# An antibody Fv against Maturase K from Rotaria

The surface covered by the binder spanned a helical face of Maturase K and a neighbouring patch of loops and strands, rich in basic side chains interspersed with hydrophobic ones. All structures and binding outcomes described here came from prediction, not from measurement.

Target sequence, possibly a single domain: MPVQLKYLLVEKFQWLLHIIEYAFNQLKTYALSSVQYVEFTIPSCHRNSNESANIGKHLVPFLKLYMPHLQTLRLWRSDDFPWTNVRPDLPEGYYRKVLLHRWMKYLHTSESIAQQVTVFEQDLCQLVEQLKYFVFLDIYGVISYEKAQAYHSMIRTRFPNYRSHVDVSRFCLWL

Starting Fv: VH: QVQLQQSGAELMKPGASVKISCKATGYRILFSITAWVKQRPGHGLEWIGEIDPVDDSINYNEKFKGKATFTADTSSNTAYMQLSSLTSEDSAVYYCARRIPGRLYYDYWGQGTTLTVSS VL: DIQMTQTTSSLSASLGDRVTISCRASQDVSDLLNWYQQKPDGTVKLLIYYANKLESGVPSRFSGSGSGTDYSLTISNLEQEDIATYFCQQNASDAVTFGGGTKLEIK

The two are predicted to dock like this:
Amino acid sequence: MPVQLKYLLVEKFQWLLHIIEYAFNQLKTYALSSVQYVEFTIPSCHRNSNESANIGKHLVPFLKLYMPHLQTLRLWRSDDFPWTNVRPDLPEGYYRKVLLHRWMKYLHTSESIAQQVTVFEQDLCQLVEQLKYFVFLDIYGVISYEKAQAYHSMIRTRFPNYRSHVDVSRFCLWL
Amino acid sequence: QVQLQQSGAELMKPGASVKISCKATGYRILFSITAWVKQRPGHGLEWIGEIDPVDDSINYNEKFKGKATFTADTSSNTAYMQLSSLTSEDSAVYYCARRIPGRLYYDYWGQGTTLTVSS
Amino acid sequence: DIQMTQTTSSLSASLGDRVTISCRASQDVSDLLNWYQQKPDGTVKLLIYYANKLESGVPSRFSGSGSGTDYSLTISNLEQEDIATYFCQQNASDAVTFGGGTKLEIK
């Protein structure tokens, strides 16, 4: 097991969890504590599983615990960011078919976009505050033009001294 | 530019198995759901099922459980469907199609793969 | 499973005509009803999603309407390139189903 693992590229978040569990259980080490760069995919915001809906809420605490020296995060989410899902925590499978469609319509309203901006701001503030060595965030996802504009406006107001890039497919923040 | 390129036509004997590929360009299959659809000559379209590669979750049409098996290789950006225990009723054109999670429609389709099963 | 019925299997019309293709579901599909075009060469493309929303790049002479169990695809000002088979499709239940198709021919 490498003691000085600095770069970790794992396609799926679930695989990242297995690597951490193996390192702790078999090697009795926080081998990820040296990681400076990590890249992975998190499940869509629009999955109907409650587990996938809550991954974003715990992402920053997870990174702080296992990768406290993290400098760069590249995150793939095929649809929506914020990485914290704004979906209510309801019974497993609730957001399926018709109810998913109604939820998707709600996400495009100006009321929902404002809520999503607030959640994403909180996510970014948590990231910046808790990961002391963090330098670069790179998120791939798909969002509406209106939401991209709202995120760009929020970044200019809350993080005016950082370089950023926001469009319908990518979000970058340099600290 | 999104494109789905399927493998070529197949001529098979009864009892054999076949694996049809669907290679995506212009997007990563990891971010999408890939479906498979059957069309026999002169018949309508019949949904076989779909796969979400993010966690390999699969929904099969009950009619095709045991007949069709879906896989996805995210490193080659290719989805696969295997059909087992072929019979003449499996002779058809097979399509792959994609949808974005959260969208309940298939916005891009492959060109189709003709399978002929003859004794 | 939700059965999708297109009662007209074949339809002949003249260039410039307005044609309407019907689709009925065995139960309410809550506007989760899509329309696809299959050209004679086998090429399939999305025309209309969610009952009445026009897919990008599809000519505006195509439109969708309906709700509940009854849906329609309308083609105004019919053109030669519209020779195809048209399928409705519901995605309101766990098993996706298609209508039997309506083959459109120009006379």

HC and LC denote the binder's heavy and light chains, each numbered sequentially. Every round mutated the best design so far, the incumbent, and was compared with it.

## The light-chain loops and the basic residues of the target

In round 1, LC p.Asp94Gly in CDR-L3 was predicted to impair binding severely. LC Asp94 had formed a salt bridge with target Arg96, whereas the variant could not be placed reliably on the target. Glycine removed the charge and probably loosened the loop, and either effect could have contributed.

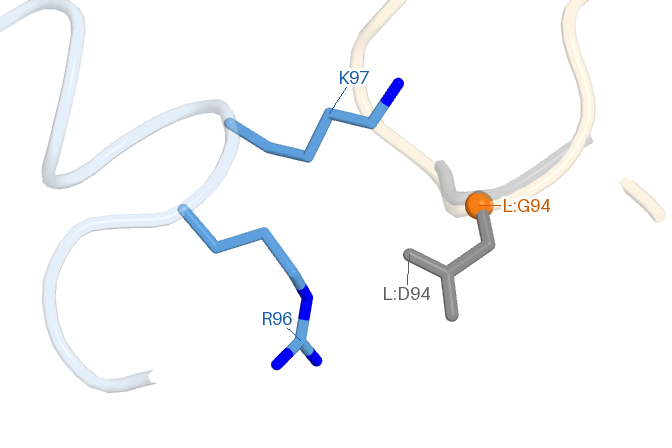
LC p.Asp94Gly near target Arg96 and Lys97, overlaid on the earlier pose, with the old side chain gray, the new orange and target residues blue. These views use one predicted model apiece and draw its polar contacts as dashes; a bond that most other predictions lack is treated as absent in the text.

Round 2 introduced LC p.Tyr50Phe in CDR-L2, which underperformed heavily in silico. The tyrosine had rested against target His101, and with phenylalanine no dependable pose emerged. Only a hydroxyl was removed, but no hydrogen bond to the target had been assigned to it, so the contacts left the loss unexplained.

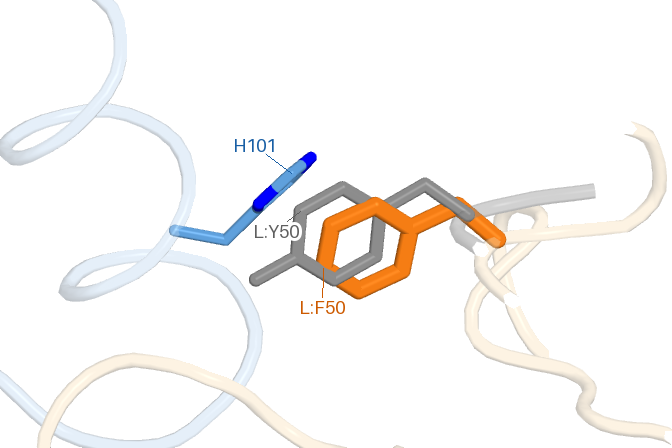
LC p.Tyr50Phe beside target His101.

Round 3 combined HC p.Arg28Ser (CDR-H1), HC p.Asp55Gln (CDR-H2), HC p.Gly102Ile (CDR-H3) and LC p.Asp94Trp, and was predicted to be very harmful. HC Arg28 had grazed target Glu11 and Trp76, and HC Gly102 had brushed target Leu100 and Met104. HC Asp55 and LC Asp94 had formed salt bridges with target Arg47 and Arg96, respectively. The variant's placement was uncertain. Losing these acids was a plausible cause, although no mutation could be singled out.

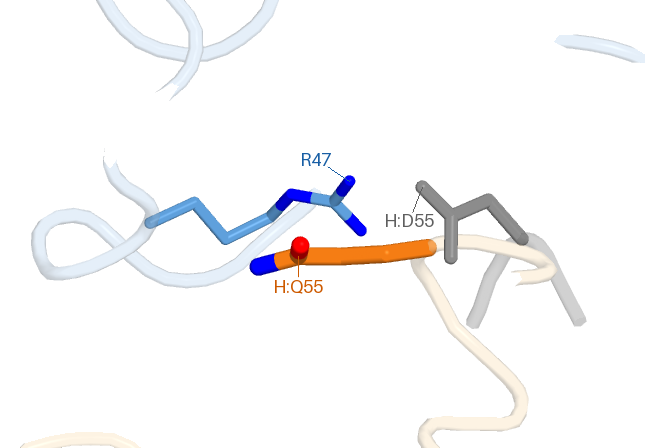
HC p.Asp55Gln near target Arg47, overlaid on the earlier pose.

LC p.Leu32Ser in CDR-L1, tested in round 4, scored about level with the incumbent in silico and was not retained. The leucine had lain against target Val98 and His101, while the serine met target Pro91 in a different pose. The tie therefore did not show that a small polar residue could replace leucine in the original arrangement.

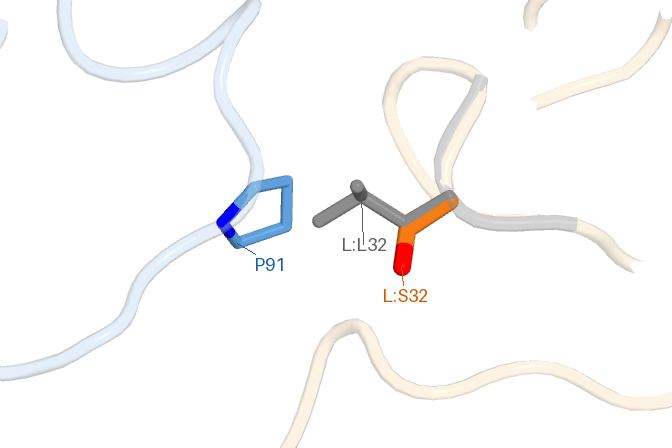
LC p.Leu32Ser beside target Pro91, with the old binder overlaid on the new pose.

In round 5, LC p.Tyr50Leu was predicted to be strongly harmful. The ring that had met target His101 gave way to a branched aliphatic group, and the model found no trustworthy pose. Together with round 2, this suggested that hydrophobicity alone was insufficient here.

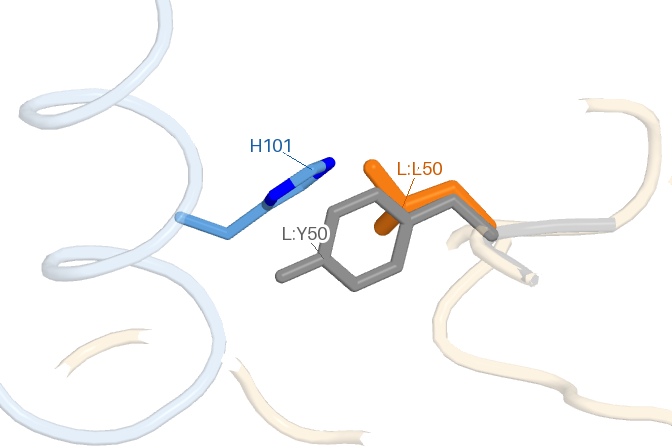
LC p.Tyr50Leu near target His101, overlaid on the earlier pose.

## The hydrophobic contacts of both chains

Round 6 tested HC p.Leu104Val in CDR-H3, which scored far below the incumbent in silico. The leucine had leaned on target Lys97, whose long aliphatic stem can act as a hydrophobic surface. The variant had no reliable pose, perhaps because the shorter, β-branched valine could not reach that stem.

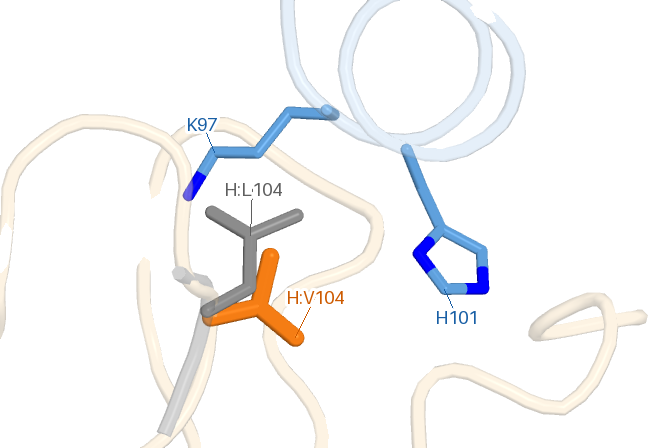
HC p.Leu104Val near target Lys97 and His101, overlaid on the earlier pose.

In round 7, HC p.Leu30Arg and HC p.Phe31Trp in CDR-H1, together with HC p.Gly102Lys and LC p.Leu32Asn, were predicted to impair binding greatly. HC Leu30 had contacted target Glu11, Lys12 and Thr41, and HC Phe31 had covered target Thr41, Trp76 and Ser78. The light touch of HC Gly102 and the packing of LC Leu32 on the helical face were also at stake. No credible pose resulted. Added positive charge, extra bulk or lost hydrophobic contact could each have been responsible.

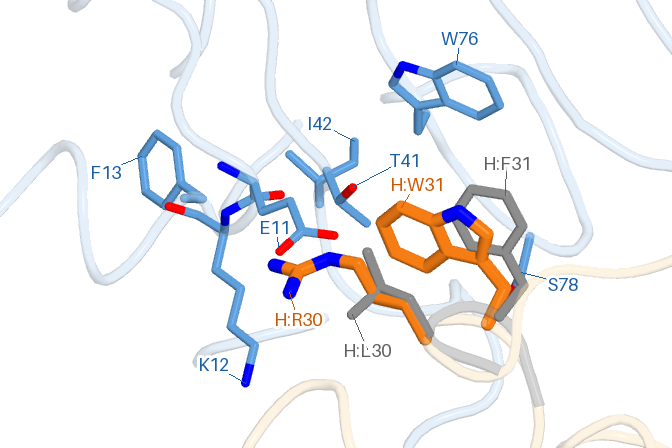
HC p.Phe31Trp and HC p.Leu30Arg near target Glu11, Lys12, Thr41, Trp76 and Ser78, overlaid on the earlier pose.

Round 8 introduced HC p.Phe31Leu, which was predicted to improve binding and gave a new incumbent. Where phenylalanine had met target Thr41, Trp76 and Ser78, leucine lay against Arg77 and Ser78. HC Val54 also lost its contact with target Arg47. The contacts offered no clear reason for the gain, although a smaller, more flexible side chain may have fitted the strands more comfortably.

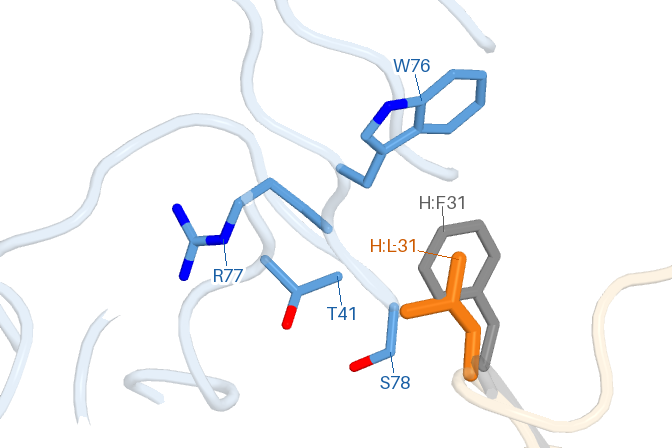
HC p.Phe31Leu among target Thr41, Trp76, Arg77 and Ser78.

LC p.Leu32Tyr, in round 9, underperformed by a wide margin in silico. Leucine had fitted against target Val98 and His101, but the tyrosine variant could not be positioned with confidence. Since serine had tied, albeit in another pose, crowding by the large ring was a reasonable inference.

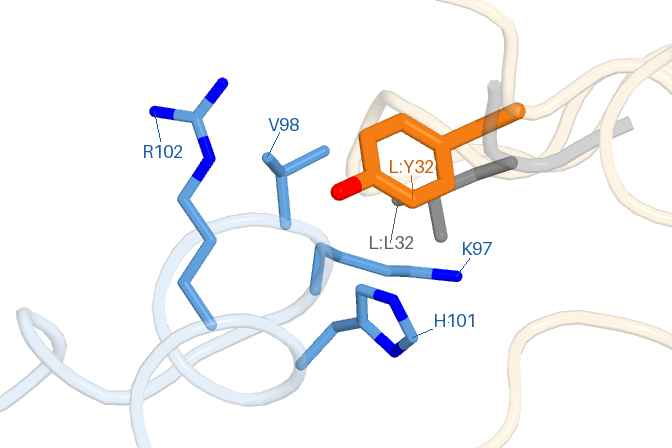
LC p.Leu32Tyr beside target Lys97, Val98, His101 and Arg102.

## The CDR3 loops

In round 10, LC p.Asn91His in CDR-L3 was predicted to be highly harmful. The asparagine had hydrogen-bonded to target Lys97, which the histidine only skimmed. The compact amide probably offered an acceptor in a position that the bulkier ring could not reproduce.

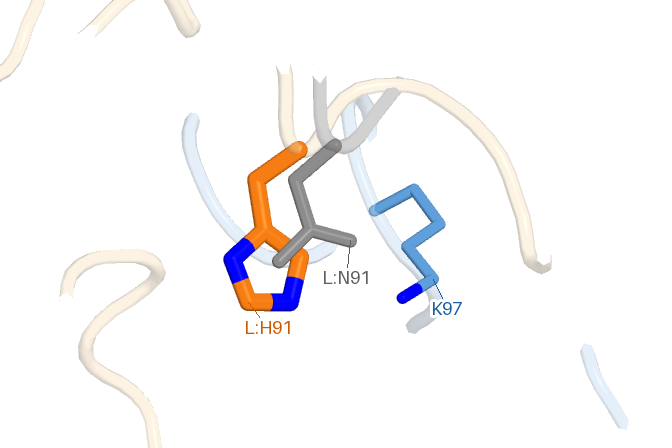
LC p.Asn91His beside target Lys97.

Round 11 tested LC p.Ser93Asp in the same loop; it was predicted to be harmless but brought no gain and was not kept. Both residues made a backbone hydrogen bond to target Lys97. A main-chain interaction can survive a change of side chain, and the added carboxylate found no partner on the target.

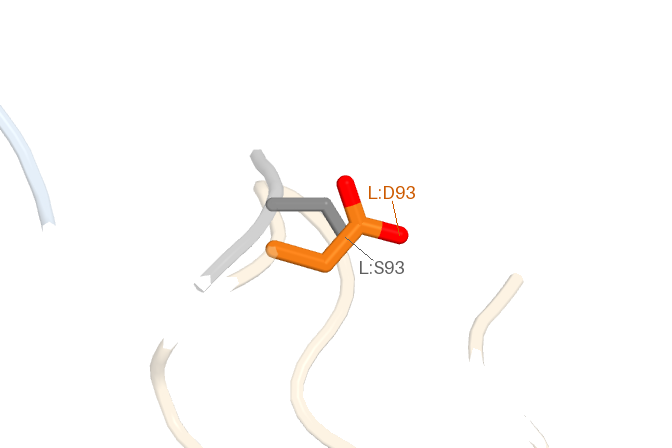
LC p.Ser93Asp, with no target residue near enough to be drawn.

HC p.Arg99Glu in CDR-H3, the mutation of round 12, outperformed the incumbent in silico and replaced it. Neither residue touched the target consistently. Elsewhere, HC Asp52 gained a hydrogen bond to target Asn48 and LC Asp28 a backbone hydrogen bond to target Tyr94, while HC Arg103 came close to the like-charged target Arg47. The benefit was presumably indirect, through loop shape or a net charge better suited to a basic surface.

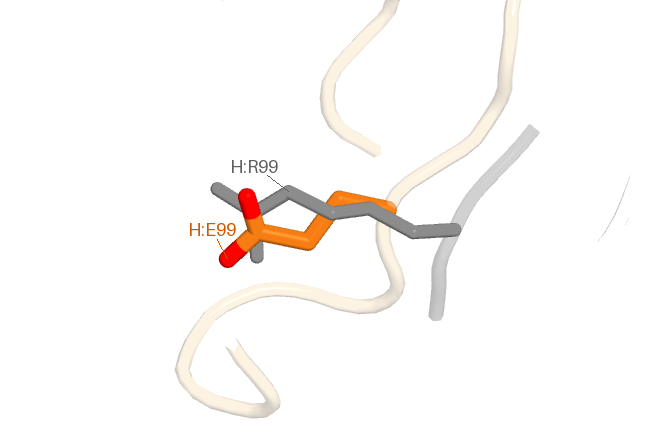
HC p.Arg99Glu, with no target residue within drawing range.

## CDR-H2 and the surrounding loops

Round 13 combined HC p.Val54Glu (CDR-H2), HC p.Ile100Gly and HC p.Gly102Asn (CDR-H3), and LC p.Asn52Lys (CDR-L2). The variant scored far above the incumbent in silico, and all four mutations were carried forward.

HC Glu54 preserved the valine's backbone hydrogen bond to target Gln14 and its packing against Pro43, and added hydrogen bonds to the Ser44 backbone and to Ser78. HC Gly100 gave up the isoleucine's marginal contact with target Arg47. At HC position 102, faint contacts shifted from target Arg47, Leu100 and Met104 to Met104 and His108. LC position 52 made no lasting contact before or after.

Nearby, HC Asp55 settled against target Asn48, HC Asp56 hydrogen-bonded to target Trp15, and HC Arg103 bonded to the backbone of target Arg47, which HC Pro101 no longer contacted. The glutamate's reach into a polar site was an attractive explanation, but no variant isolated its contribution.

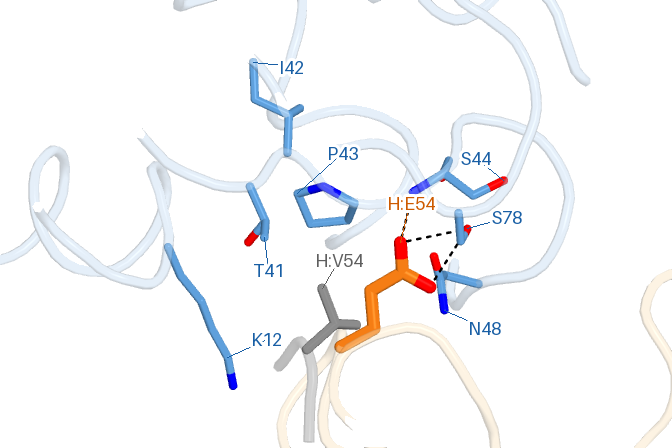
HC p.Val54Glu among target Lys12, Pro43, Ser44, Asn48 and Ser78.

In round 14, HC p.Asp56Gly in CDR-H2 was predicted to be harmful. The aspartate had lain against target Lys12, formed a salt bridge with it and hydrogen-bonded to Trp15; glycine kept none of this. HC Glu54 exchanged its backbone bond to target Gln14 for bonds to Lys12 and Asn48. Such rearrangements apparently did not compensate for the missing carboxylate.

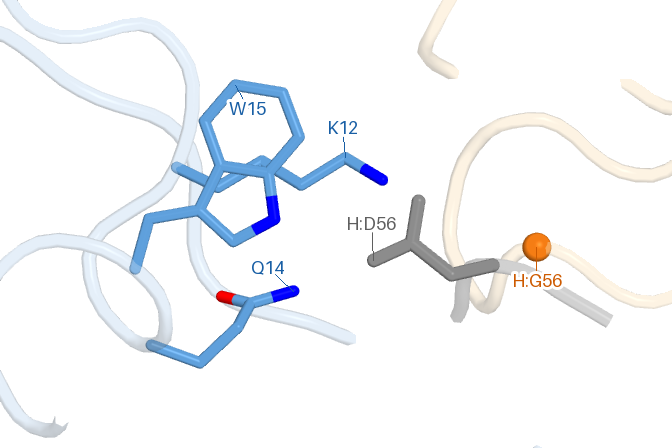
HC p.Asp56Gly beside target Lys12, Gln14 and Trp15.

Round 15 introduced LC p.Tyr50Thr, which underperformed markedly in silico. Threonine still touched target His101, but HC Asp55, Asp56 and Arg103 lost the contacts gained in round 13, while HC Leu31 picked up target Trp76. As neither a ring alone nor a hydroxyl on a short side chain had sufficed, the whole tyrosine may have helped to orient the Fv.

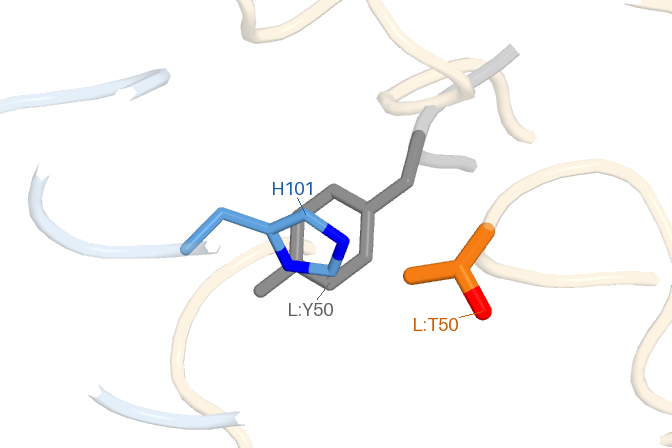
LC p.Tyr50Thr beside target His101.

In round 16, HC p.Leu30Phe, HC p.Asp52Ser (CDR-H2), LC p.Asp28Asn (CDR-L1) and LC p.Tyr50Leu were together predicted to impair binding substantially. HC Phe30 retained the contacts with target Glu11, Lys12 and Thr41, and LC Leu50 still met target His101. HC Ser52 lost a slight contact with target Asn48, and LC Asn28 lost the backbone hydrogen bond to target Tyr94. LC p.Tyr50Leu was a likely contributor given round 5, but the removal of two acids may also have mattered.

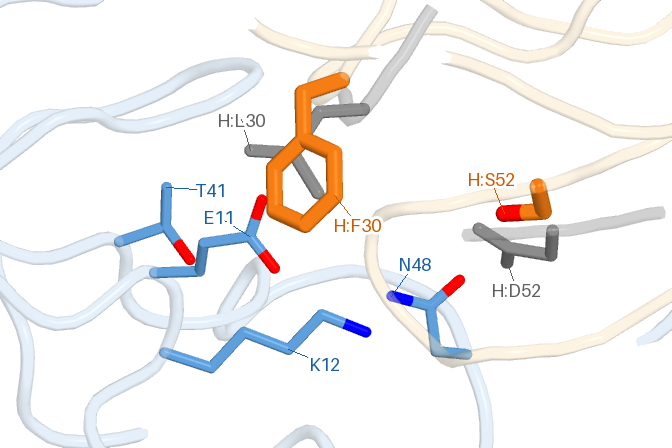
HC p.Leu30Phe and HC p.Asp52Ser near target Glu11, Lys12, Thr41 and Asn48.

HC p.Asn102Glu, in round 17, left predicted binding essentially unchanged and was not adopted. Asparagine had only brushed target Met104 and His108, whereas glutamate hydrogen-bonded to His108. HC Glu54 gained a salt bridge with target Arg47 but lost its bond to the Ser44 backbone, and HC Asp56 lost its bond to target Trp15. These and other shifts appeared to cancel out.

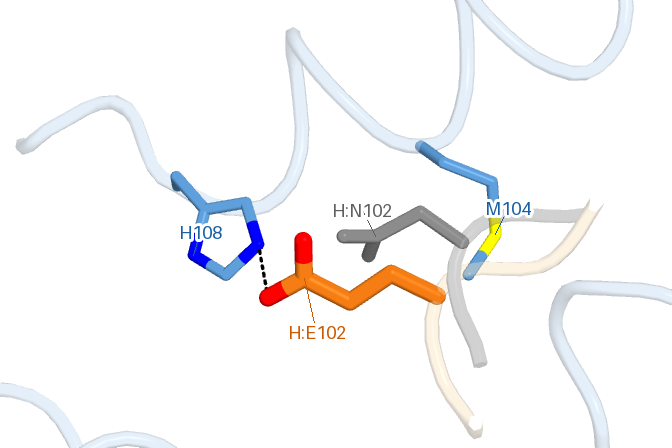
HC p.Asn102Glu beside target Met104 and His108.

## The interface as a whole

The round 13 design was the best overall, with a confidently modelled interface and predicted binding far better than that of the starting Fv. It carried HC p.Phe31Leu, p.Val54Glu, p.Arg99Glu, p.Ile100Gly and p.Gly102Asn, plus LC p.Asn52Lys.

Its sequence: VH: QVQLQQSGAELMKPGASVKISCKATGYRILLSITAWVKQRPGHGLEWIGEIDPEDDSINYNEKFKGKATFTADTSSNTAYMQLSSLTSEDSAVYYCAREGPNRLYYDYWGQGTTLTVSS VL: DIQMTQTTSSLSASLGDRVTISCRASQDVSDLLNWYQQKPDGTVKLLIYYAKKLESGVPSRFSGSGSGTDYSLTISNLEQEDIATYFCQQNASDAVTFGGGTKLEIK

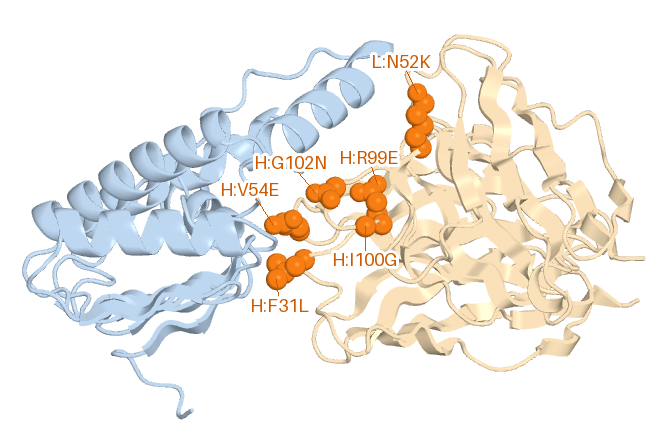
The final complex, with the target pale blue, the binder pale orange and side chains differing from the start shown as orange spheres.

On the helical face, the predictions favored an acid at LC 94 for target Arg96, a compact amide at LC 91 and leucine at HC 104 for target Lys97, and tyrosine at LC 50 for target His101. Leucine at LC 32 covered target Lys97, Val98 and His101 in the preferred pose.

Over the loops and strands, they favored aspartate at HC 56 for target Lys12 and Trp15, and leucine rather than phenylalanine at HC 31 near target Ser78. HC Leu30 and HC Glu54 also carried this patch, the glutamate reaching target Ser44 and Ser78, though both positions were varied only in combinations.

The predictions argued against replacing LC Tyr50, shortening HC Leu104, introducing the tested rings at LC 32 or LC 91, and stripping acids that paired with the target's basic residues. Extra negative charge was predicted to be helpful when it replaced arginine at HC 99, but made no difference at LC 93 or HC 102, so its position appeared to matter.